# Reading an antibody interface with a tautomerase family protein

The starting design is an antibody Fv whose heavy chain (HC) and light chain (LC) sit against a mostly looped surface of a tautomerase family protein from Pseudomonadota.

Target: MPLARISVPEHLSQEQVRALADAVHEGLVETCKVPADDRFQLISRFQPSAMILNPTFPDVMRTPDASIVEITFLGGRSDDQKRKLYGYVVEKAVAAGFVPDDIMITLTENSPIDWSLGCGRAYDGHSAQ

Starting design: VH: QVQLQESGPGLVKPSETLSLTCTVSGFSLIGHAIHWVRQAPGKGLEWLGVITYRGKKRYNTPFTSRLTISVDTSKNQFSLKLSSVTAADTAVYYCARSDLYTLDHWGQGTLVTVSS VL: EIVLTQSPDFQSVTPKEKVTITCRASQSVSKNLHWYQQKPDQSPKLLIKHASTLMSGIPSRFSGSGSGTDFTLTINSLEAEDAATYYCQQFMSFPLTFGQGTKLEIK

The two are predicted to dock like this:
């Protein structure tokens, strides 16, 4: 049940933005046991004044391409799965022209009761697997 | 207030190493980086490189073999070394602070002359 | 690397006139283009950041515009103290690059 929010500077090409979105989904599939069809993503483009990211904190050298990936998904993934997710996403993003320091990822975990996939019903794990 | 001050010898012999220090005060190094920019007499501005307070750095391509930039955060000091200098390295050398991708504060600059 | 080309290289201008300086980038820099003023024997001073944002303490006769590859610095009513060399600079990608400069002199 991952929902990804991908926030990018408005100047990124559509090709780069799609490559980052693909990297996020593929990373979830390959490292976090997400089904291949389970893809829900919101992509937002920001003008420079609307996106204030510290260029060097804590130990990076970002460029104006700096982007944020926020993922909400069901809990139960290990620390190792999360580390592999970060590495996979960045590796694929770099192949598409991103600088590694420009990709910031944050995760939020929740429970099946916290999802309604439609029709006003809570996710029960039986019908949407 | 925000201050940057370059210092070093004004005269360097050809083939030797140019060494400069930039001392900074009046701001937190976190979130900022220090850039080095030079200007040959009567010429434009040339970016040399950048370093963060944690020592992460980038150099302009022509200088990658000769340039070393470093930081000593305990002294608020940033250093530049340029090896194997020639007369083409004669310039005013500036340090400048970056803030949100701008060079918003500059030192007064120091002239370095490469001469026998 | 991104090449910035300014126009003109030099201009002799009369006080009170409007002055326009252009900067063209070899590829898009979005709004990550900045303008500096350098008076003789002084360090550069940031005038305008992110194409159009005037720095605190800079007279309102200065303005900037543009996005992508084409940028303009305008001085609406030139004063004698504006005699200087003006540089555009991009901070979109490394290495940082400056335009070659535009020198303004008072006639």
């Amino acid at each position: 049940m991952p929902l990804a929010r991908i926030s990018v500077p408005e100047h990124l090409s559509q090709e780069q933005v799609r490559a980052l979105a693909d990297a996020v989904h593929e990373g979830l599939v390959e490292t976090c046991k997400v089904p291949a069809d389970d893809r829900f993503q919101l992509i937002s483009r920001f003008q420079p004044s609307a996106m204030i990211l510290n260029p060097t904190f804590p130990d990076v050298m970002r460029t104006p391409d700096a982007s944020i990936v926020e993922i909400t998904f069901l809990g139960g993934r290990s620390d190792d799965q999360k580390r592999k997710l970060y590495g996979y996403v960045v590796e694929k993003a770099v192949a598409a022209g991103f600088v590694p320091d420009d990709i910031m990822i944050t995760l939020t975990e929740n429970s099946p009761i916290d999802w309604s996939l439609g029709c006003g019903r809570a996710y029960d794990g039986h019908s949407a697997q | 207030q925000v201050q940057l001050q370059e210092s070093g010898p004004g005269l360097v012999k050809p083939s030797e190493t140019l060494s400069l220090t930039c001392t900074v005060s009046g701001f937190s190094l976190i979130g900022h980086a220090i850039h080095w920019v030079r200007q040959a007499p009567g010429k434009g501005l040339e970016w040399l490189g950048v370093i963060t307070y944690r020592g992460k750095k980038r150099y302009n391509t022509p200088f990658t073999s000769r340039l070393t930039i470093s930081v000593d955060t305990s002294k608020n000091q940033f250093s530049l070394k340029l090896s194997s200098v020639t007369a083409a390295d004669t310039a005013v050398y500036y340090c400048a602070r970056s803030d949100l991708y701008t060079l918003d504060h500059w030192g007064q600059g120091t002239l370095v002359t490469v001469s026998s | 690397e991104i090449v910035l080309t300014q126009s003109p290289d030099f201009q002799s201008v009369t006080p009170k006139e409007k002055v326009t300086i252009t900067c063209r980038a070899s590829q898009s820099v979005s709004k990550n283009l900045h303008w500096y003023q350098q008076k003789p024997d002084q360090s550069p001073k940031l005038l305008i950041k992110h194409a159009s944002t005037l720095m605190s303490g800079i007279p309102s006769r200065f303005s900037g515009s543009g996005s992508g590859t084409d940028f303009t610095l305008t001085i609406n009513s030139l004063e004698a103290e504006d005699a200087a060399t003006y540089y555009c600079q991009q901070f979109m990608s490394f290495p940082l690059t400056f335009g070659q400069g535009t020198k303004l002199e008072i006639k």

Binder residues carry HC or LC, and numbering is sequential along each chain rather than by an antibody scheme. All structures and binding outcomes here are computed, not measured.

The antibody mainly grips the target stretch from P55 to P64. The first HC loop meets target T56 and F57, the second covers target P58 to M61, and HC Y101 in the third lies against target P55 and R62 to P64. The light chain touches target H11, M61, T63 and P64. Each round alters the best design so far, called the parent.

## Round 1: HC T52Y

Problem: HC T52 rests against target T56. Is tyrosine likely to make the binder stickier?

Solution: No, it is predicted to be far less sticky, so the parent stays. The variant has no reliable pose, perhaps because the ring cannot fit where threonine sits.

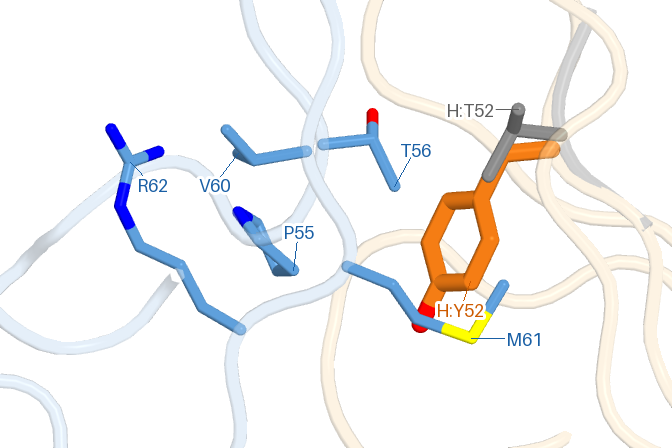
HC T52Y laid onto the parent's pose, with the old side chain gray, the new one orange, and target P55, T56 and V60 to R62 blue. Each close-up shows one of several predicted models, with close polar atoms joined by dashes; the text follows the consensus of the predictions, so the two can differ.

## Round 2: HC R54K

Problem: HC R54 touches target D59. With lysine there, is binding expected to be more or less avid?

Solution: More avid, by prediction, and this becomes the parent. Lysine keeps both the positive charge and the contact with target D59, so the contacts do not explain the gain.

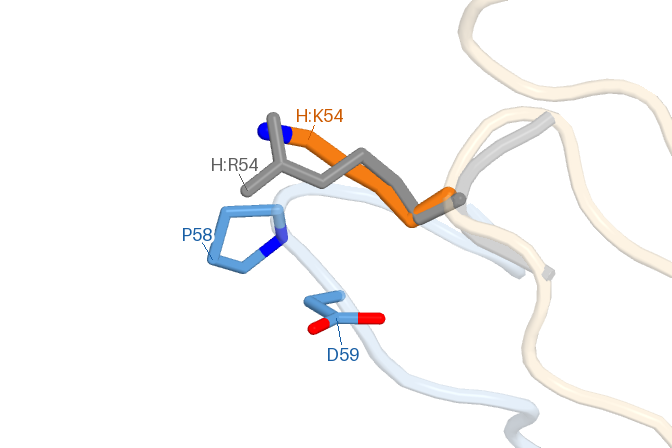
HC R54K beside target P58 and D59.

## Round 3: LC F91L

Problem: LC F91 only grazes target P64. Would you class the leucine variant's predicted affinity as enhanced, reduced or unchanged?

Solution: Greatly reduced in the model, and the change is dropped. No dependable pose emerges. The ring may support the antibody's own loops, a job that needs little target contact.

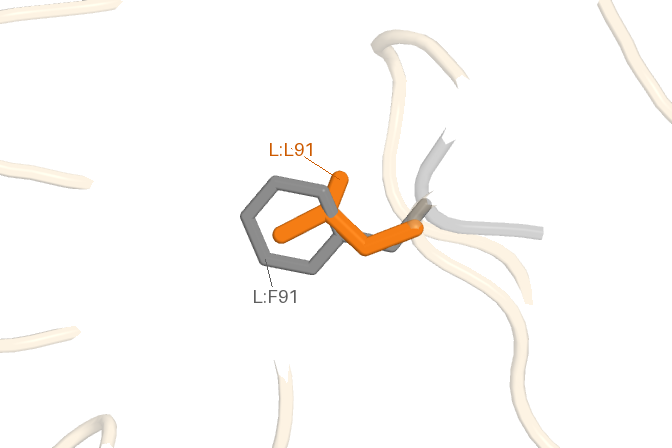
LC F91L, with no target residue near enough to draw.

## Round 4: HC K54S

Problem: HC K54 lies against target D59. Is serine likely to give a stickier binder?

Solution: No, it is modelled as less sticky, and lysine stays. The variant's placement is uncertain, but serine is short and uncharged and probably forfeits an attraction to the aspartate.

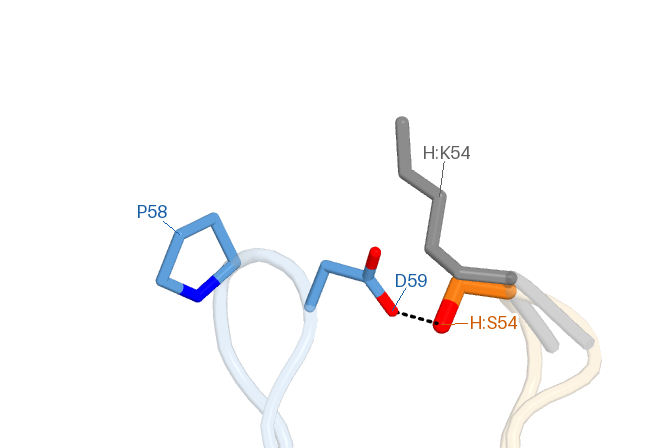
HC K54S near target P58 and D59.

## Round 5: HC T52E

Problem: Glutamate replaces HC T52, which contacts target T56. Should the binder hold on more or less avidly?

Solution: Far less avidly, the prediction says, so threonine remains. The model cannot place this variant with confidence. A longer, negative side chain plausibly suits neither the space nor the nearby target D59.

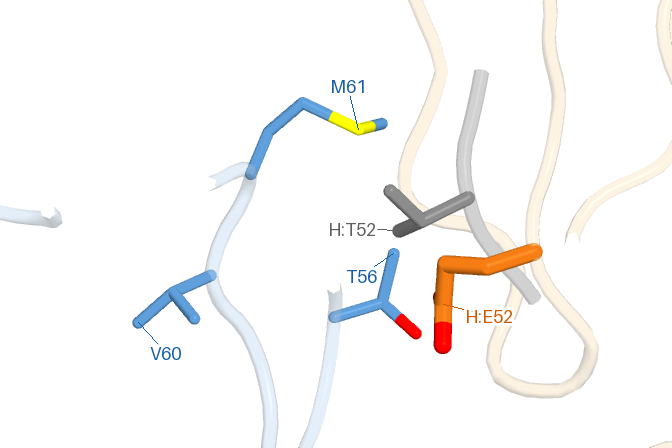
HC T52E with target T56, V60 and M61.

## Round 6: HC H32N + HC L100I

Problem: HC H32 brushes target T56, and HC L100 leans on target P55. Are asparagine and isoleucine, respectively, likely to be an affinity-enhancing, affinity-reducing or neutral pair?

Solution: Affinity-reducing, as computed, and neither is kept. HC N32 makes a backbone hydrogen bond to target T56, and HC I100 still meets target P55. These contacts do not explain the loss, and either change could be responsible.

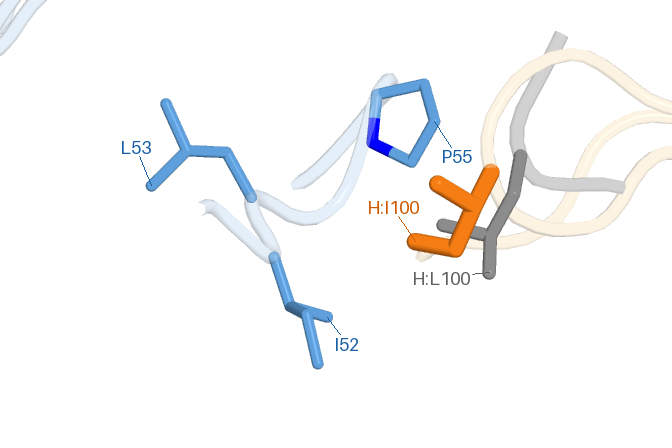
HC L100I with target I52, L53 and P55.

## Round 7: HC G31H

Problem: HC G31 makes a backbone hydrogen bond to target T56. Is histidine likely to add stickiness?

Solution: Yes, the variant is predicted to be stickier and becomes the parent. HC H31 keeps that bond, adds a backbone bond to target N54, and lies against target N54 and F57.

Nearby, HC I30 gains a backbone bond to target T56 and contact with target P58, and HC L100 reaches target I52, while HC T52 leaves target T56. The ring probably fills space that glycine leaves empty.

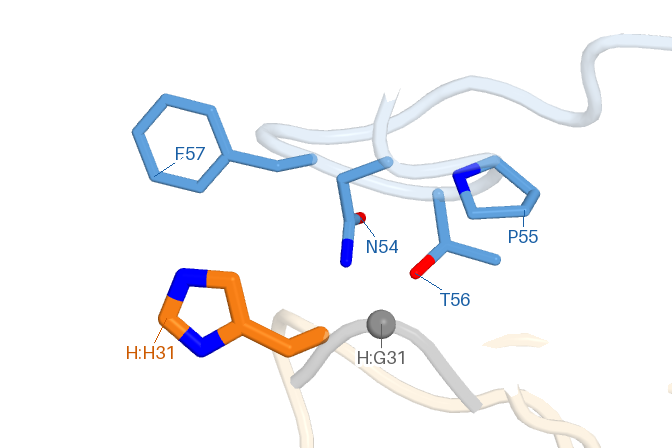
HC G31H beside target N54 to F57.

## Round 8: HC I30W

Problem: HC I30 nestles against target F57 and P58, with a backbone bond to target T56. Would you expect more or less avid binding from tryptophan?

Solution: Much less avid in the model, so isoleucine stays. The same contacts persist and do not explain the drop. The bulky ring may fit only with strain.

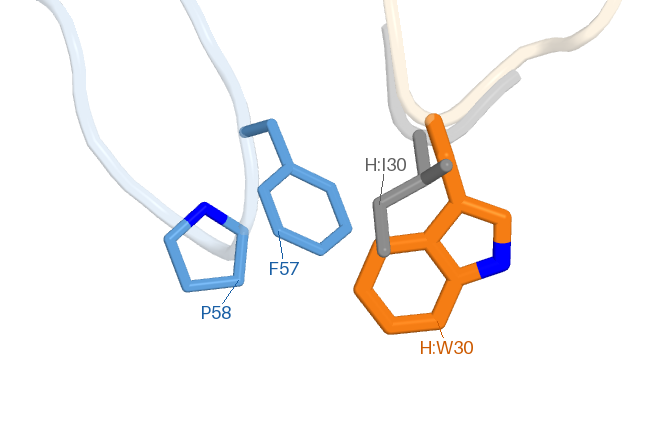
HC I30W with target F57 and P58.

## Round 9: HC K56W

Problem: HC K56 runs along target V60 and M61 and forms a salt bridge with target D101. Is tryptophan expected to enhance affinity, reduce it or leave it alone?

Solution: It sharply reduces predicted affinity and is discarded. No trustworthy pose results. Lysine offers a greasy stem and a charged tip, and tryptophan presumably loses the salt bridge while crowding the site.

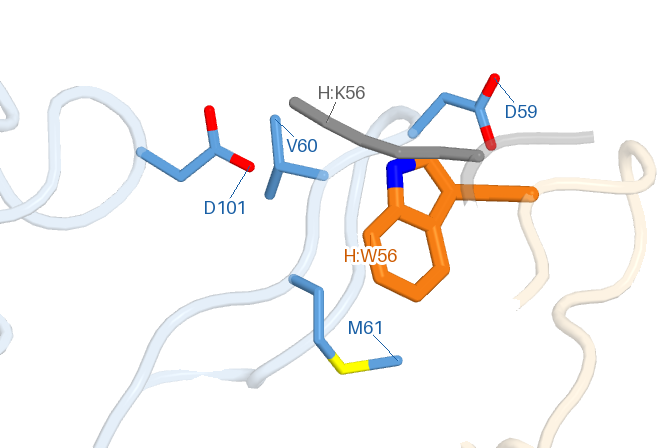
HC K56W with target D59 to M61 and D101.

## Round 10: HC K54D

Problem: Aspartate replaces HC K54, which touches target D59. Is the binder likely to be stickier?

Solution: No, it is computed to be far less sticky, and the parent stands. The pose is unresolved, but repulsion between two aspartates would fit the pattern: relative to lysine, neutral serine hurts and a negative charge hurts more.

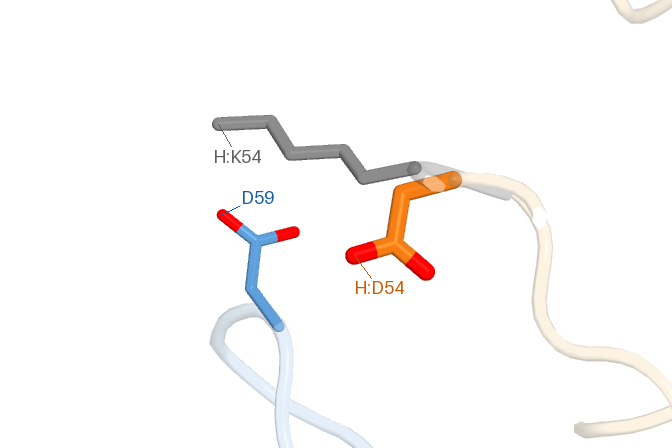
HC K54D beside target D59.

## Round 11: HC R58Q

Problem: HC R58 rests on target M61. After a change to glutamine, should binding be more or less avid?

Solution: Apparently neither; predicted binding is about the same, and the parent keeps arginine. Glutamine still touches target M61, and HC T52 regains target T56. Contact with the methionine seems to need no charge.

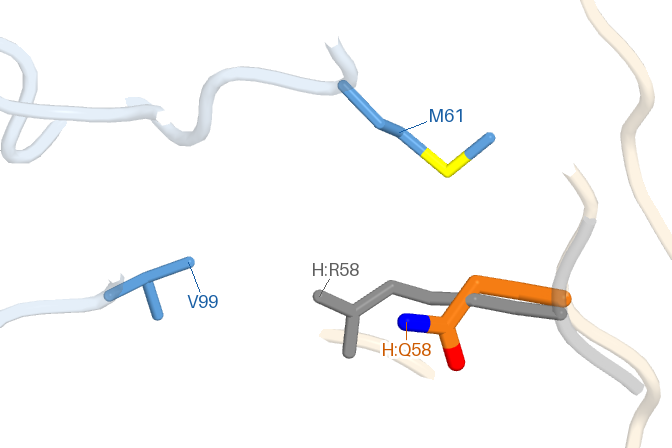
HC R58Q with target M61 and V99.

## Round 12: LC M92L

Problem: LC M92 contacts target H11 and P64. Would you predict leucine to be affinity-enhancing, affinity-reducing or neutral?

Solution: Affinity-reducing, as modelled, so methionine stays. Leucine touches the same residues, leaving the cause unclear. A flexible, unbranched chain may settle between them more easily.

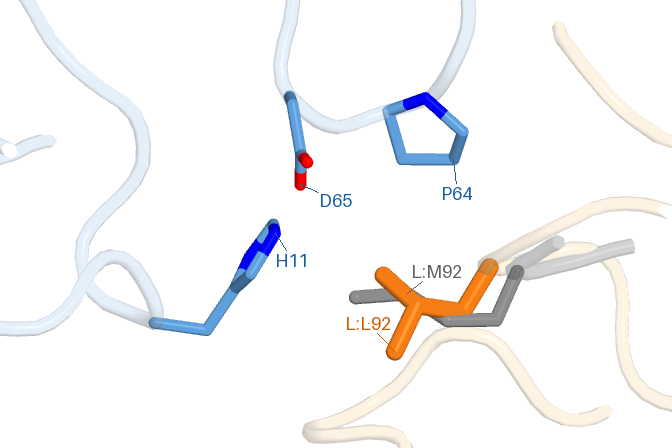
LC M92L with target H11, P64 and D65.

## Round 13: HC S98V

Problem: HC S98 has no consistent contact with the target. Is valine likely to make the binder stickier?

Solution: Yes, stickier by prediction, and this is the new parent. Valine lightly touches target P55 and T56. HC A33 gains a backbone bond to target T56, while HC I30, HC H31 and HC H32 lose theirs. HC T52 now meets target M61, and HC K56 meets target D59. The benefit may come from reseating the neighbouring loops.

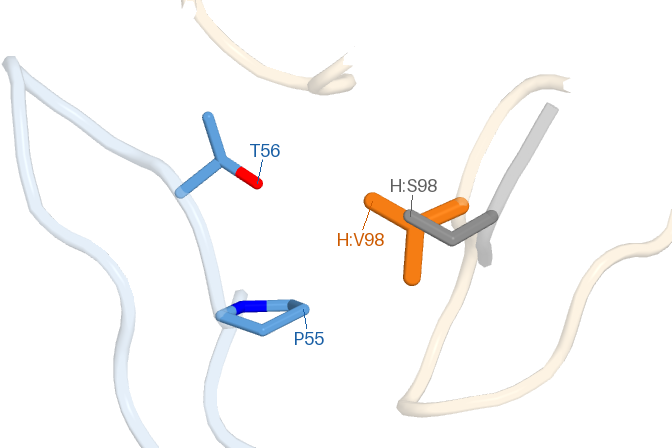
HC S98V near target P55 and T56.

## Round 14: HC L100D + LC S30V

Problem: HC L100 skims target I52, L53 and P55, while LC S30 touches target H11. With aspartate and valine, respectively, is more or less avid binding expected?

Solution: More avid, according to the model, and both changes enter the parent. HC D100 only brushes target P55, and LC V30 stays against target H11. Aspartate may suit a partly exposed spot, and valine may cover the histidine better, but neither can be credited alone.

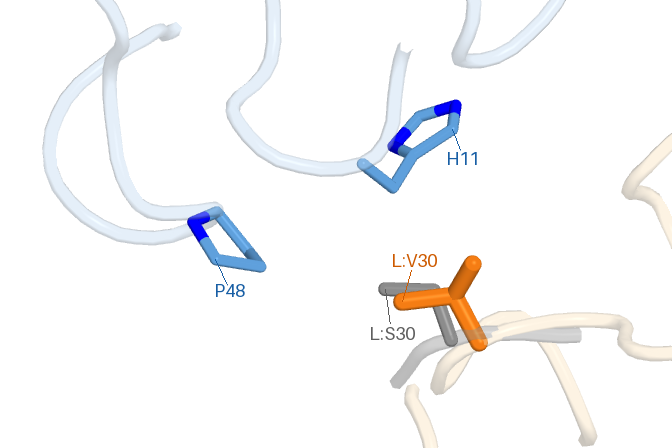
LC S30V with target H11 and P48.

## Round 15: HC T52N

Problem: In this parent, HC T52 hydrogen-bonds to target D59 and presses against target M61. Classify asparagine's expected effect on affinity as enhancing, reducing or neutral.

Solution: Reducing, by prediction, so threonine stays. Asparagine keeps the hydrogen bond but loses target M61. Packing also lapses between HC A33 and target T56, and between HC K56 and target D59. Threonine's compact pairing of hydroxyl and methyl probably suits this spot better than tyrosine, glutamate or asparagine.

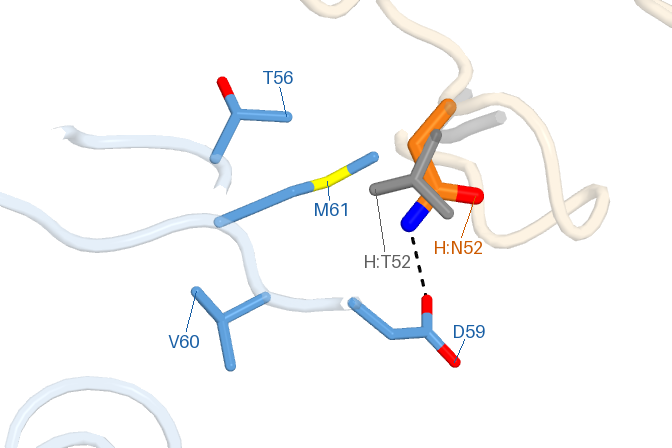
HC T52N with target T56 and D59 to M61.

## HC G31H + HC R54K + HC S98V + HC L100D + LC S30V

The best design is the parent from round 14. It is predicted to bind far better than the start, with a confidently modelled interface.

Final design: VH: QVQLQESGPGLVKPSETLSLTCTVSGFSLIHHAIHWVRQAPGKGLEWLGVITYKGKKRYNTPFTSRLTISVDTSKNQFSLKLSSVTAADTAVYYCARVDDYTLDHWGQGTLVTVSS VL: EIVLTQSPDFQSVTPKEKVTITCRASQSVVKNLHWYQQKPDQSPKLLIKHASTLMSGIPSRFSGSGSGTDFTLTINSLEAEDAATYYCQQFMSFPLTFGQGTKLEIK

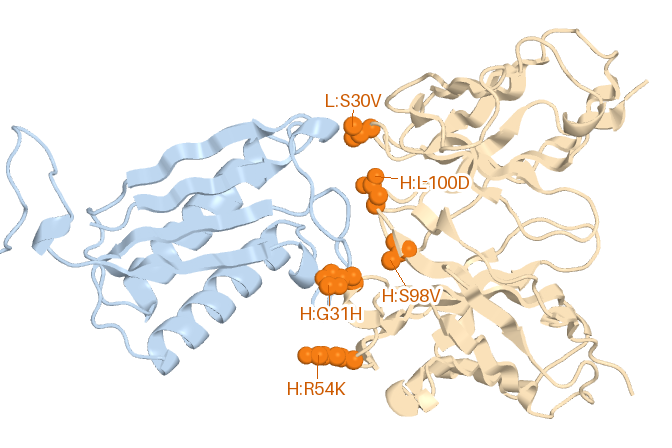
The final complex, with the target pale blue, the binder pale orange and side chains that differ from the start as orange spheres.

## What this target wants

The predictions favor a close fit along target N54 to P64. At one end, they prefer isoleucine at HC 30 and histidine at HC 31 against target F57, with valine at HC 98 and a backbone bond from HC A33 to target T56. In the middle, they favor compact threonine at HC 52 and lysines at HC 54 and HC 56, facing acidic target D59 and D101. HC 58 accepts arginine or glutamine against target M61.

At the other end, they favor methionine at LC 92 and phenylalanine at LC 91. HC D100 and LC V30 are supported only as a pair. HC V50, HC Y101, LC N32 and LC F94 also carry the interface, though no round tests them.

The predictions argue against large aromatics at HC 30, HC 52 and HC 56, against acids at HC 52 and HC 54, and against assuming that a residue with little target contact is free to change.